# Shaping a minibinder for a 2OG-Fe dioxygenase family protein

The target is a 2OG-Fe dioxygenase family protein from Campylobacterales.

Target sequence: MYKKYKFAITAHHALIFCENGRKSTNSPEGIRQDGMDFIMSAFVIDRQNINGAKSIIYANDKKTKIFETILKNGQGIIQPDLNSELWHEVTEISQININEVGYRSSVGFDIEVLE

Starting binder sequence: MLPKFNPREILIVNFYEIKKDGKTFYRTEFEFEGLRFKALLEKITEEPVKAEVKEIGYEAEEIKN

A model of the two together, with the target as the first chain:
Amino acid sequence: MYKKYKFAITAHHALIFCENGRKSTNSPEGIRQDGMDFIMSAFVIDRQNINGAKSIIYANDKKTKIFETILKNGQGIIQPDLNSELWHEVTEISQININEVGYRSSVGFDIEVLE
Amino acid sequence: MLPKFNPREILIVNFYEIKKDGKTFYRTEFEFEGLRFKALLEKITEEPVKAEVKEIGYEAEEIKN
Repeated sequence: MYKKYKFAITAHHALIFCENGRKSTNSPEGIRQDGMDFIMSAFVIDRQNINGAKSIIYANDKKTKIFETILKNGQGIIQPDLNSELWHEVTEISQININEVGYRSSVGFDIEVLE
Repeated sequence: MLPKFNPREILIVNFYEIKKDGKTFYRTEFEFEGLRFKALLEKITEEPVKAEVKEIGYEAEEIKN
């Protein structure tokens, strides 16, 4: 006999953009946990003409960086969330070329273990 | 019953674009916390700036052997 697990998965699409020299963010709360068993903090569909959107994961002190990266198109991060020792944020974006709109399109996943 | 999880495990995953029957999908498979995960997403919109996806399939099973 082997174990089977059931999961509830919710996908949410996020599109952020910046123009006219203004910065933008999808993480106004800053360093956080979302309250799910697991999250995929971003599956990056496309990013263009932006600096930033660095994914940073902190220890329980919310100060020590355990891991940081800038996700490329087609990449995501999966991690435990609720009751983990991990806290996460994504930094704000700004334009590389101020004459062009900058944007980041991504999908996040909230994962809850059932039973 | 919850599986045992490493509270500090972090994994970078990659999605691969595939085209089939005039539709575009993103597919991934990875192992995380002793489970094998598979996910398939269908791209819903044609515009690259506003890309929306729908999860078609997701499964996880305990790794044996």

All structures and binding effects here are computed estimates, and confirming them would take experiments.

## The loops around the interface

The first mutant is R8L. The binder's R8 sits in a loop, where it lies against the target's E85 and L86 and forms a salt bridge with E85. For R8L, predicted binding to the target is lower, so the starting design stays. The mutant cannot be placed on the target reliably, which leaves its contacts unknown. Leucine has no charge to pair with a glutamate, so the missing salt bridge is a plausible cause.

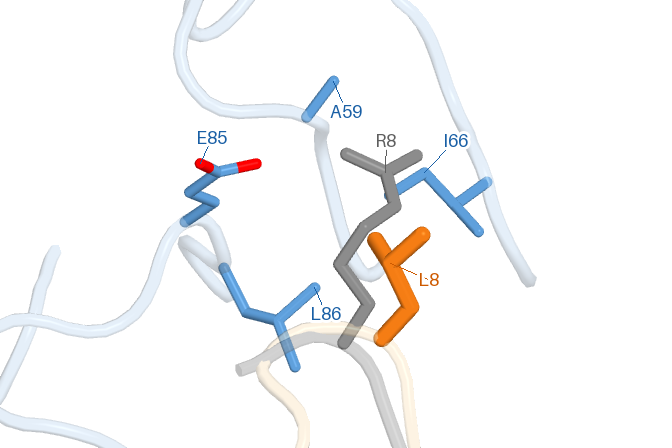
R8L, with the old side chain in gray, the new one in orange, and the target's A59, I66, E85 and L86 in blue. These views use one predicted model apiece and draw its polar contacts as dashes; the discussion ignores those that don't recur across predictions.

N6R changes a residue in the same loop that only grazes the target's P80. Its computed effect on binding is roughly neutral, and it is not kept. The new arginine finds no lasting partner, and the binder's R8 loses its salt bridge. That loss has little apparent cost here, so the bridge alone may not explain the result for R8L.

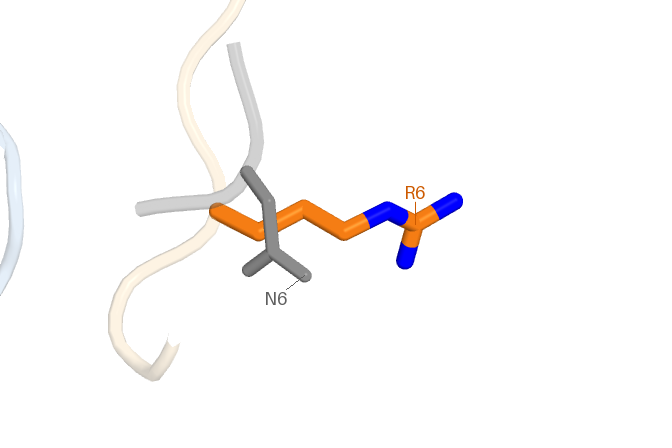
N6R, with no target residue near enough to be drawn.

E33Q/K64E alters two other loop positions: E33 rests on the target's F38, and K64 on its Y2. Against the starting design, E33Q/K64E likely wins on predicted binding by a wide margin, and it becomes the best design so far. Both new residues keep the same partners. Elsewhere, the binder's V53 meets the target's H13 and its Y58 reaches the target's F109, while its A51 loses a backbone hydrogen bond to that histidine. A neutral amide may suit a phenylalanine neighbor better than a carboxylate does, but either mutation could be responsible.

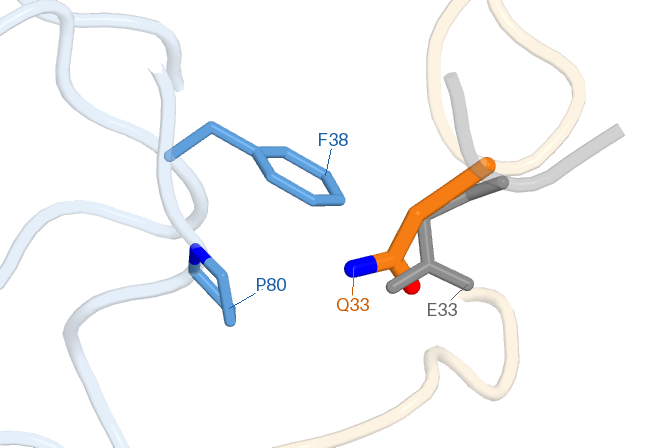
E33Q beside the target's F38 and P80.

## The aromatic residues of the third and fourth strands

Y58W/E64K enlarges a fourth-strand tyrosine that touches the target's I9, A11 and F109, and restores lysine beside the target's Y2. For Y58W/E64K, predicted binding is steady, and neither mutation is carried forward. The tryptophan keeps the target's I9 and F109 and trades A11 for M40, while the lysine stays against Y2. Both changes may be minor, or a gain from one may cancel a loss from the other.

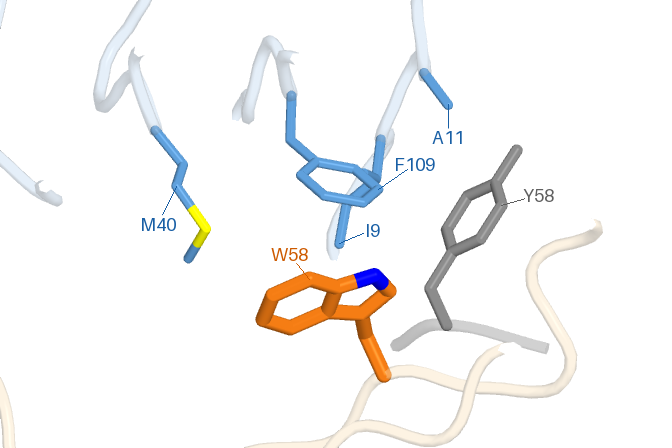
Y58W among the target's I9, A11, M40 and F109.

F37W, on the third strand, replaces a phenylalanine that currently contacts the target's M40, F109 and I111. Its modelled effect is neutral for binding, so the phenylalanine stays. The indole holds on to the target's I111 and picks up F7, but leaves M40 and F109. It seems to exchange one hydrophobic patch for another of similar worth.

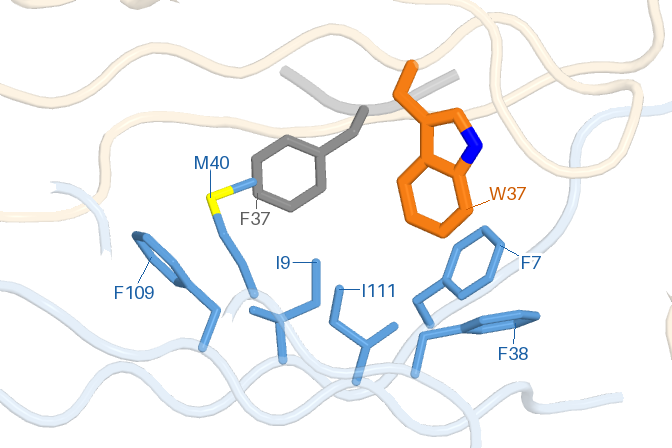
F37W with the target's F7, I9, F38, M40, F109 and I111.

## The first strand and the patch around the target's F43

L11F/F15I changes both ends of the binder's first strand. L11 lies against the target's I78 and shares a backbone hydrogen bond with it, while F15 covers the target's M40 and F43 and bonds to the backbone of G74. Against the best design so far, L11F/F15I likely loses on predicted binding and is set aside.

The backbone bonds survive, and F11 has the same partner as the leucine did. However, I15 no longer reaches the target's M40, and the binder's L41 parts from the target's F43. Isoleucine may fill this patch less well than a ring, though L11F could share the blame.

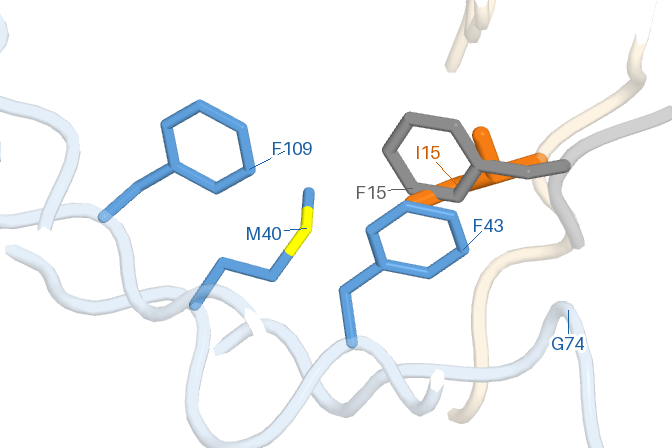
F15I facing the target's M40, F43, G74 and F109.

F15L/A60K puts leucine in place of that same ring, and lysine in place of a fourth-strand alanine that touches the target's F7. For F15L/A60K, computed binding is lower, and the pair is dropped. L15 contacts the target's F43 and G74 but misses M40, and the binder's L41 again leaves F43. K60 settles on no target residue. Both sites give up nonpolar contact, so either could account for the decline.

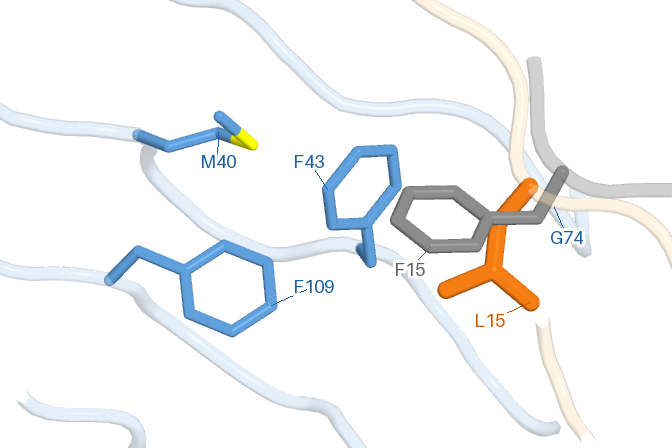
F15L facing the target's M40, F43, G74 and F109.

F15S/Q33T swaps the ring over the target's M40 and F43 for a small polar group, and replaces the glutamine beside the target's F38 with a shorter, branched residue. The predicted effect is strongly unfavorable for binding, and neither mutation is kept. No dependable arrangement of the complex emerges. Serine would leave the hydrophobic patch largely uncovered, which fits the milder losses with isoleucine and leucine, although each of these F15 mutants carries a second mutation.

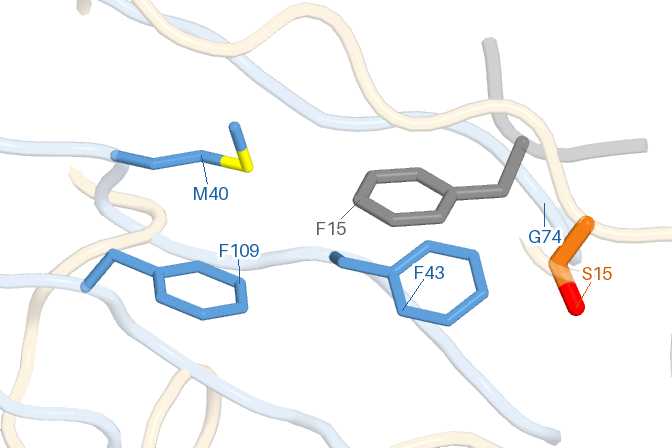
F15S laid onto the earlier design's pose, with the target's M40, F43, G74 and F109.

## The fourth strand and the loop leading into it

A51I/I63V involves two loop residues. A51 touches the target's I45 and D46 and makes a backbone hydrogen bond to S105, whereas I63 only brushes the target's Y2. Against the best design so far, A51I/I63V likely ties on predicted binding and is not adopted. I51 keeps the alanine's partners and its hydrogen bond, and V63 has no stable contact. The extra bulk at position 51 reaches nothing new, which may be why it adds so little.

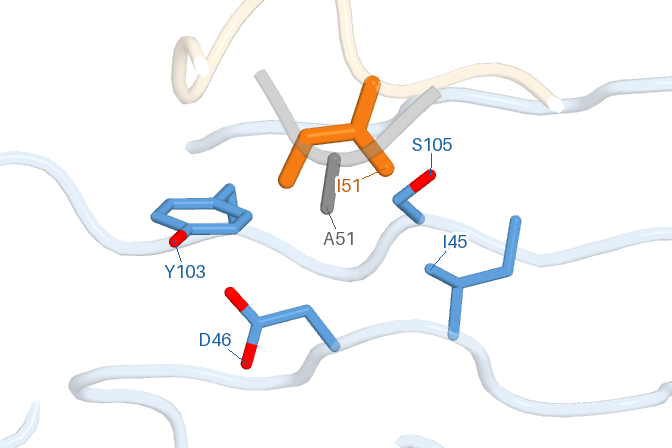
A51I near the target's I45, D46, Y103 and S105.

E55I/Y58W changes two residues on the fourth strand. E55 touches the target's A11, and Y58 lies over the target's I9, A11 and F109. For E55I/Y58W, predicted binding is higher, making this the best design so far.

I55 now rests on the target's I9 and F109, and W58 spans the target's I9, M40, F109 and I111. Replacing a charge with a branched hydrocarbon and widening the nearby ring plausibly covers this greasy surface more fully. Y58W gives only a tie when paired with E64K, so the gain may depend on I55 or on the combination.

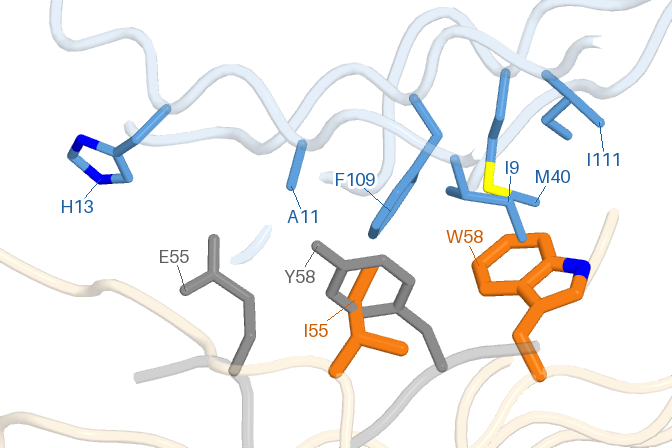
E55I and Y58W over the target's I9, A11, H13, M40, F109 and I111.

P3K/W58F replaces a loop proline that leans on the target's Y5 and shrinks the tryptophan that spans the target's I9, M40, F109 and I111. The computed effect is neutral for binding, so P3 and W58 stay. K3 has no regular partner, and F58 retains only the target's I9 and I111. The binder's F5 also shifts from the target's P80 and N83 to V113. These contacts do not explain why the prediction holds up.

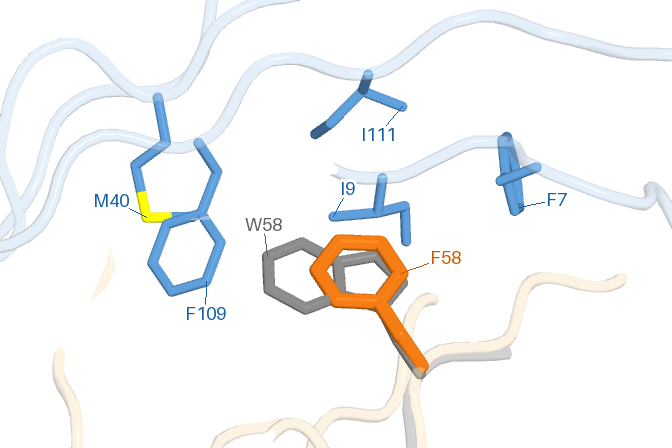
W58F with the target's F7, I9, M40, F109 and I111.

M1H/V49L changes the binder's first residue, which skims the target's Y5 and E115, and a loop valine that sits against the target's L15 and Y103. Against the best design so far, M1H/V49L likely ties on modelled binding and is left behind. Both new residues reproduce the old contacts. Position 49 appears to accept a slightly longer aliphatic side chain without profiting from it.

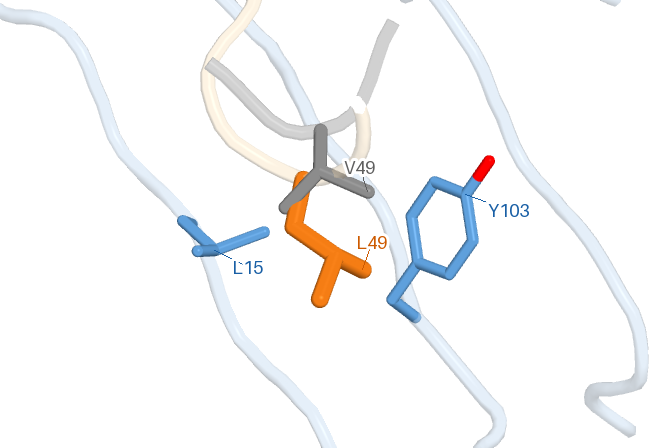
V49L against the target's L15 and Y103.

## Where the two backbones pair

In V13L/E52Q, the original first-strand valine contacts the target's M40 and I78 and pairs with the backbone of G76. The binder's E52, in a loop, hardly reaches the target's H13. For V13L/E52Q, expected binding is steady, and the pair is not kept. L13 preserves the valine's interactions and also presses against the target's G76 and I77, while Q52 settles against the target's H13. The binder's N14 loses a hydrogen bond to the target's Q75, which may offset the added packing.

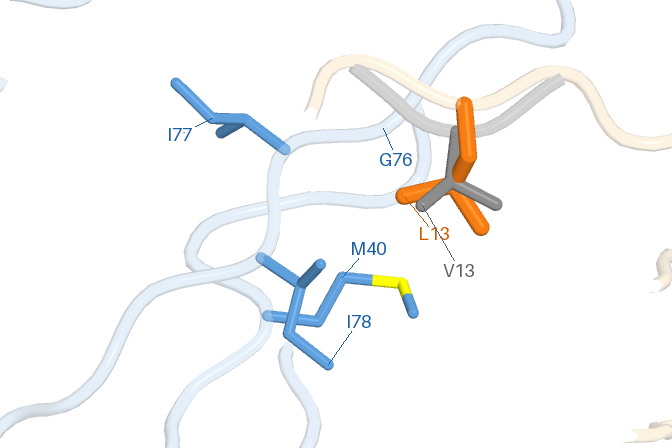
V13L beside the target's M40, G76, I77 and I78.

A60G removes the methyl group from an alanine that touches the target's F7 and shares a backbone hydrogen bond with Y5. Its predicted effect on binding is neutral, and alanine stays. Glycine loses the F7 contact but keeps the bond. The methyl group therefore seems dispensable, which suggests that losing this contact is not by itself the trouble with F15L/A60K.

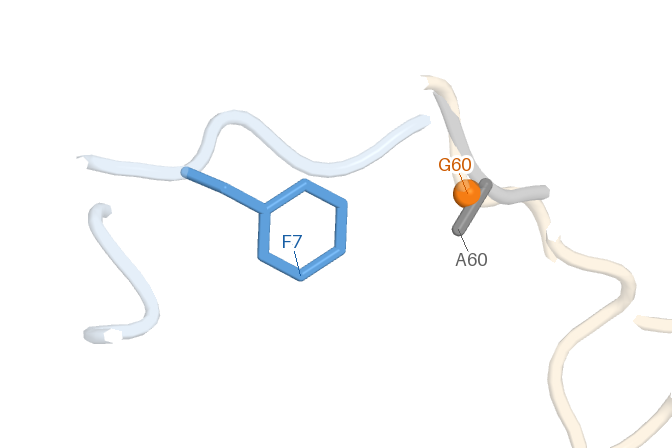
A60G next to the target's F7.

V13H/N14W changes adjacent first-strand residues: the valine that meets the target's M40 and I78, and the asparagine that hydrogen-bonds to the target's Q75. Against the best design so far, V13H/N14W likely loses on predicted binding and is discarded.

The new histidine touches the target's M40 and G76 and keeps the backbone bond, but loses I78. The tryptophan lies along the target's K72, G74 and Q75 without the asparagine's hydrogen bond. A polar ring in a nonpolar site is a reasonable suspect, especially as V13L/E52Q tolerates losing that same bond, but the two mutations are not tested separately.

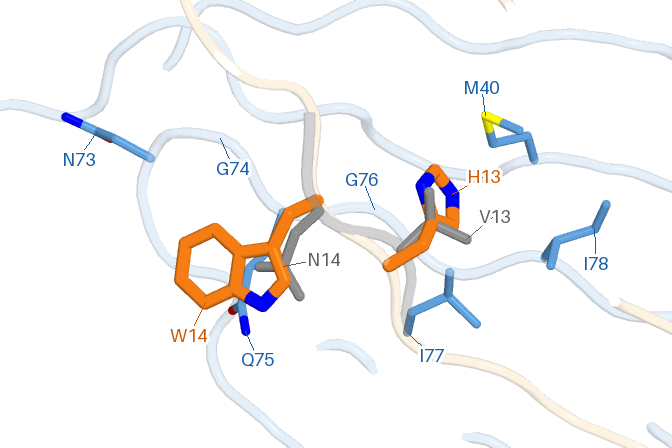
V13H and N14W along the target's M40, N73, G74, Q75, G76, I77 and I78.

## The N-terminal loop and the third strand

In P7S/L41Y, the original loop proline rests against the target's S84 and E85 and bonds to the backbone of E85. The third-strand leucine touches the target's F43 and F109. For P7S/L41Y, predicted binding is lower, so both original residues stay.

S7 keeps the backbone bond and exchanges its packing against the target's E85 for another hydrogen bond, while the binder's F5 and F32 lose the target's P80. Y41 holds the target's F109 but not F43. A loop loosened by the loss of proline, a poorly fitting tyrosine, or both could be the cause.

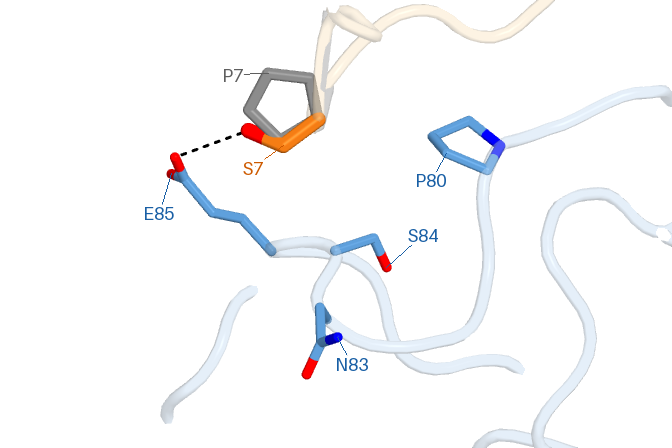
P7S near the target's P80, N83, S84 and E85.

F37W now goes into a binder carrying I55 and W58, where F37 touches only the target's F7. Its computed effect is favorable for binding, and it is carried forward. W37 keeps the target's F7 and extends to I78 and I111, and the binder's W58 now reaches F7 as well. In the earlier background the same mutation trades partners, whereas here it adds to them. The value of the larger ring probably depends on how the neighboring strand fills the surface around it.

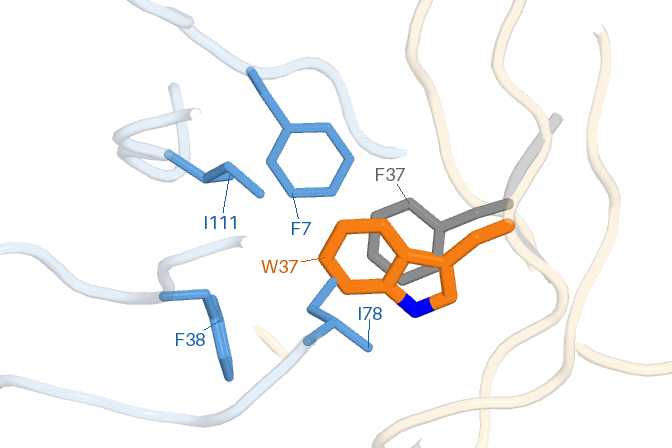
F37W with the target's F7, F38, I78 and I111.

## The interface as a whole

The best design overall carries E33Q/F37W/E55I/Y58W/K64E. Its predicted binding is far better than that of the starting design, and its interface is modelled with confidence.

Final binder sequence: MLPKFNPREILIVNFYEIKKDGKTFYRTEFEFQGLRWKALLEKITEEPVKAEVKIIGWEAEEIEN

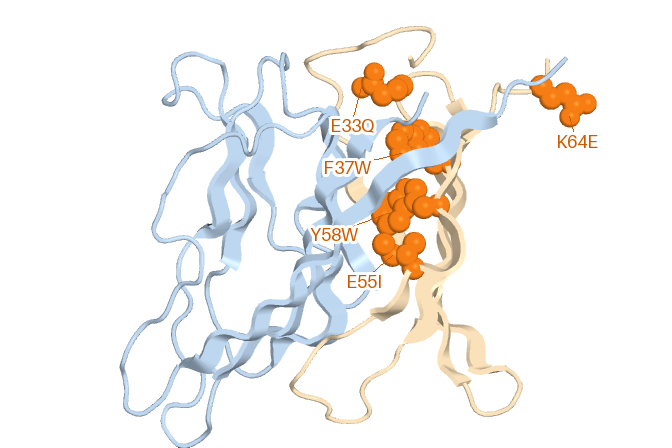
The final complex, with the target in pale blue, the binder in pale orange, and the side chains that differ from the start as orange spheres.

The predictions favor a binder that pairs with the target's backbone and covers the adjoining hydrophobic surface. The binder's L11, V13 and F15 bond to the backbones of the target's I78, G76 and G74, while its A60 and E62 do the same with the target's Y5 and K3. Over the target's F7, I9, M40, F109 and I111, the favored combination is tryptophan at binder position 37, isoleucine at 55 and an aromatic ring at 58. These are best judged together, since W37 helps only once I55 and W58 are present.

Elsewhere on the binder, the predictions favor phenylalanine at 15, an aliphatic residue at 13, and arginine at 8 facing the target's E85. They also support Q33 with E64, and keeping P7, N14 and L41, although that evidence comes from paired mutations. Positions 49 and 51 tolerate larger aliphatic groups without an evident gain. The changes to avoid are shrinking F15, especially to a small polar residue, replacing R8 with leucine, and probably putting rings with polar groups at 13 or 41, where the target presents a nonpolar face.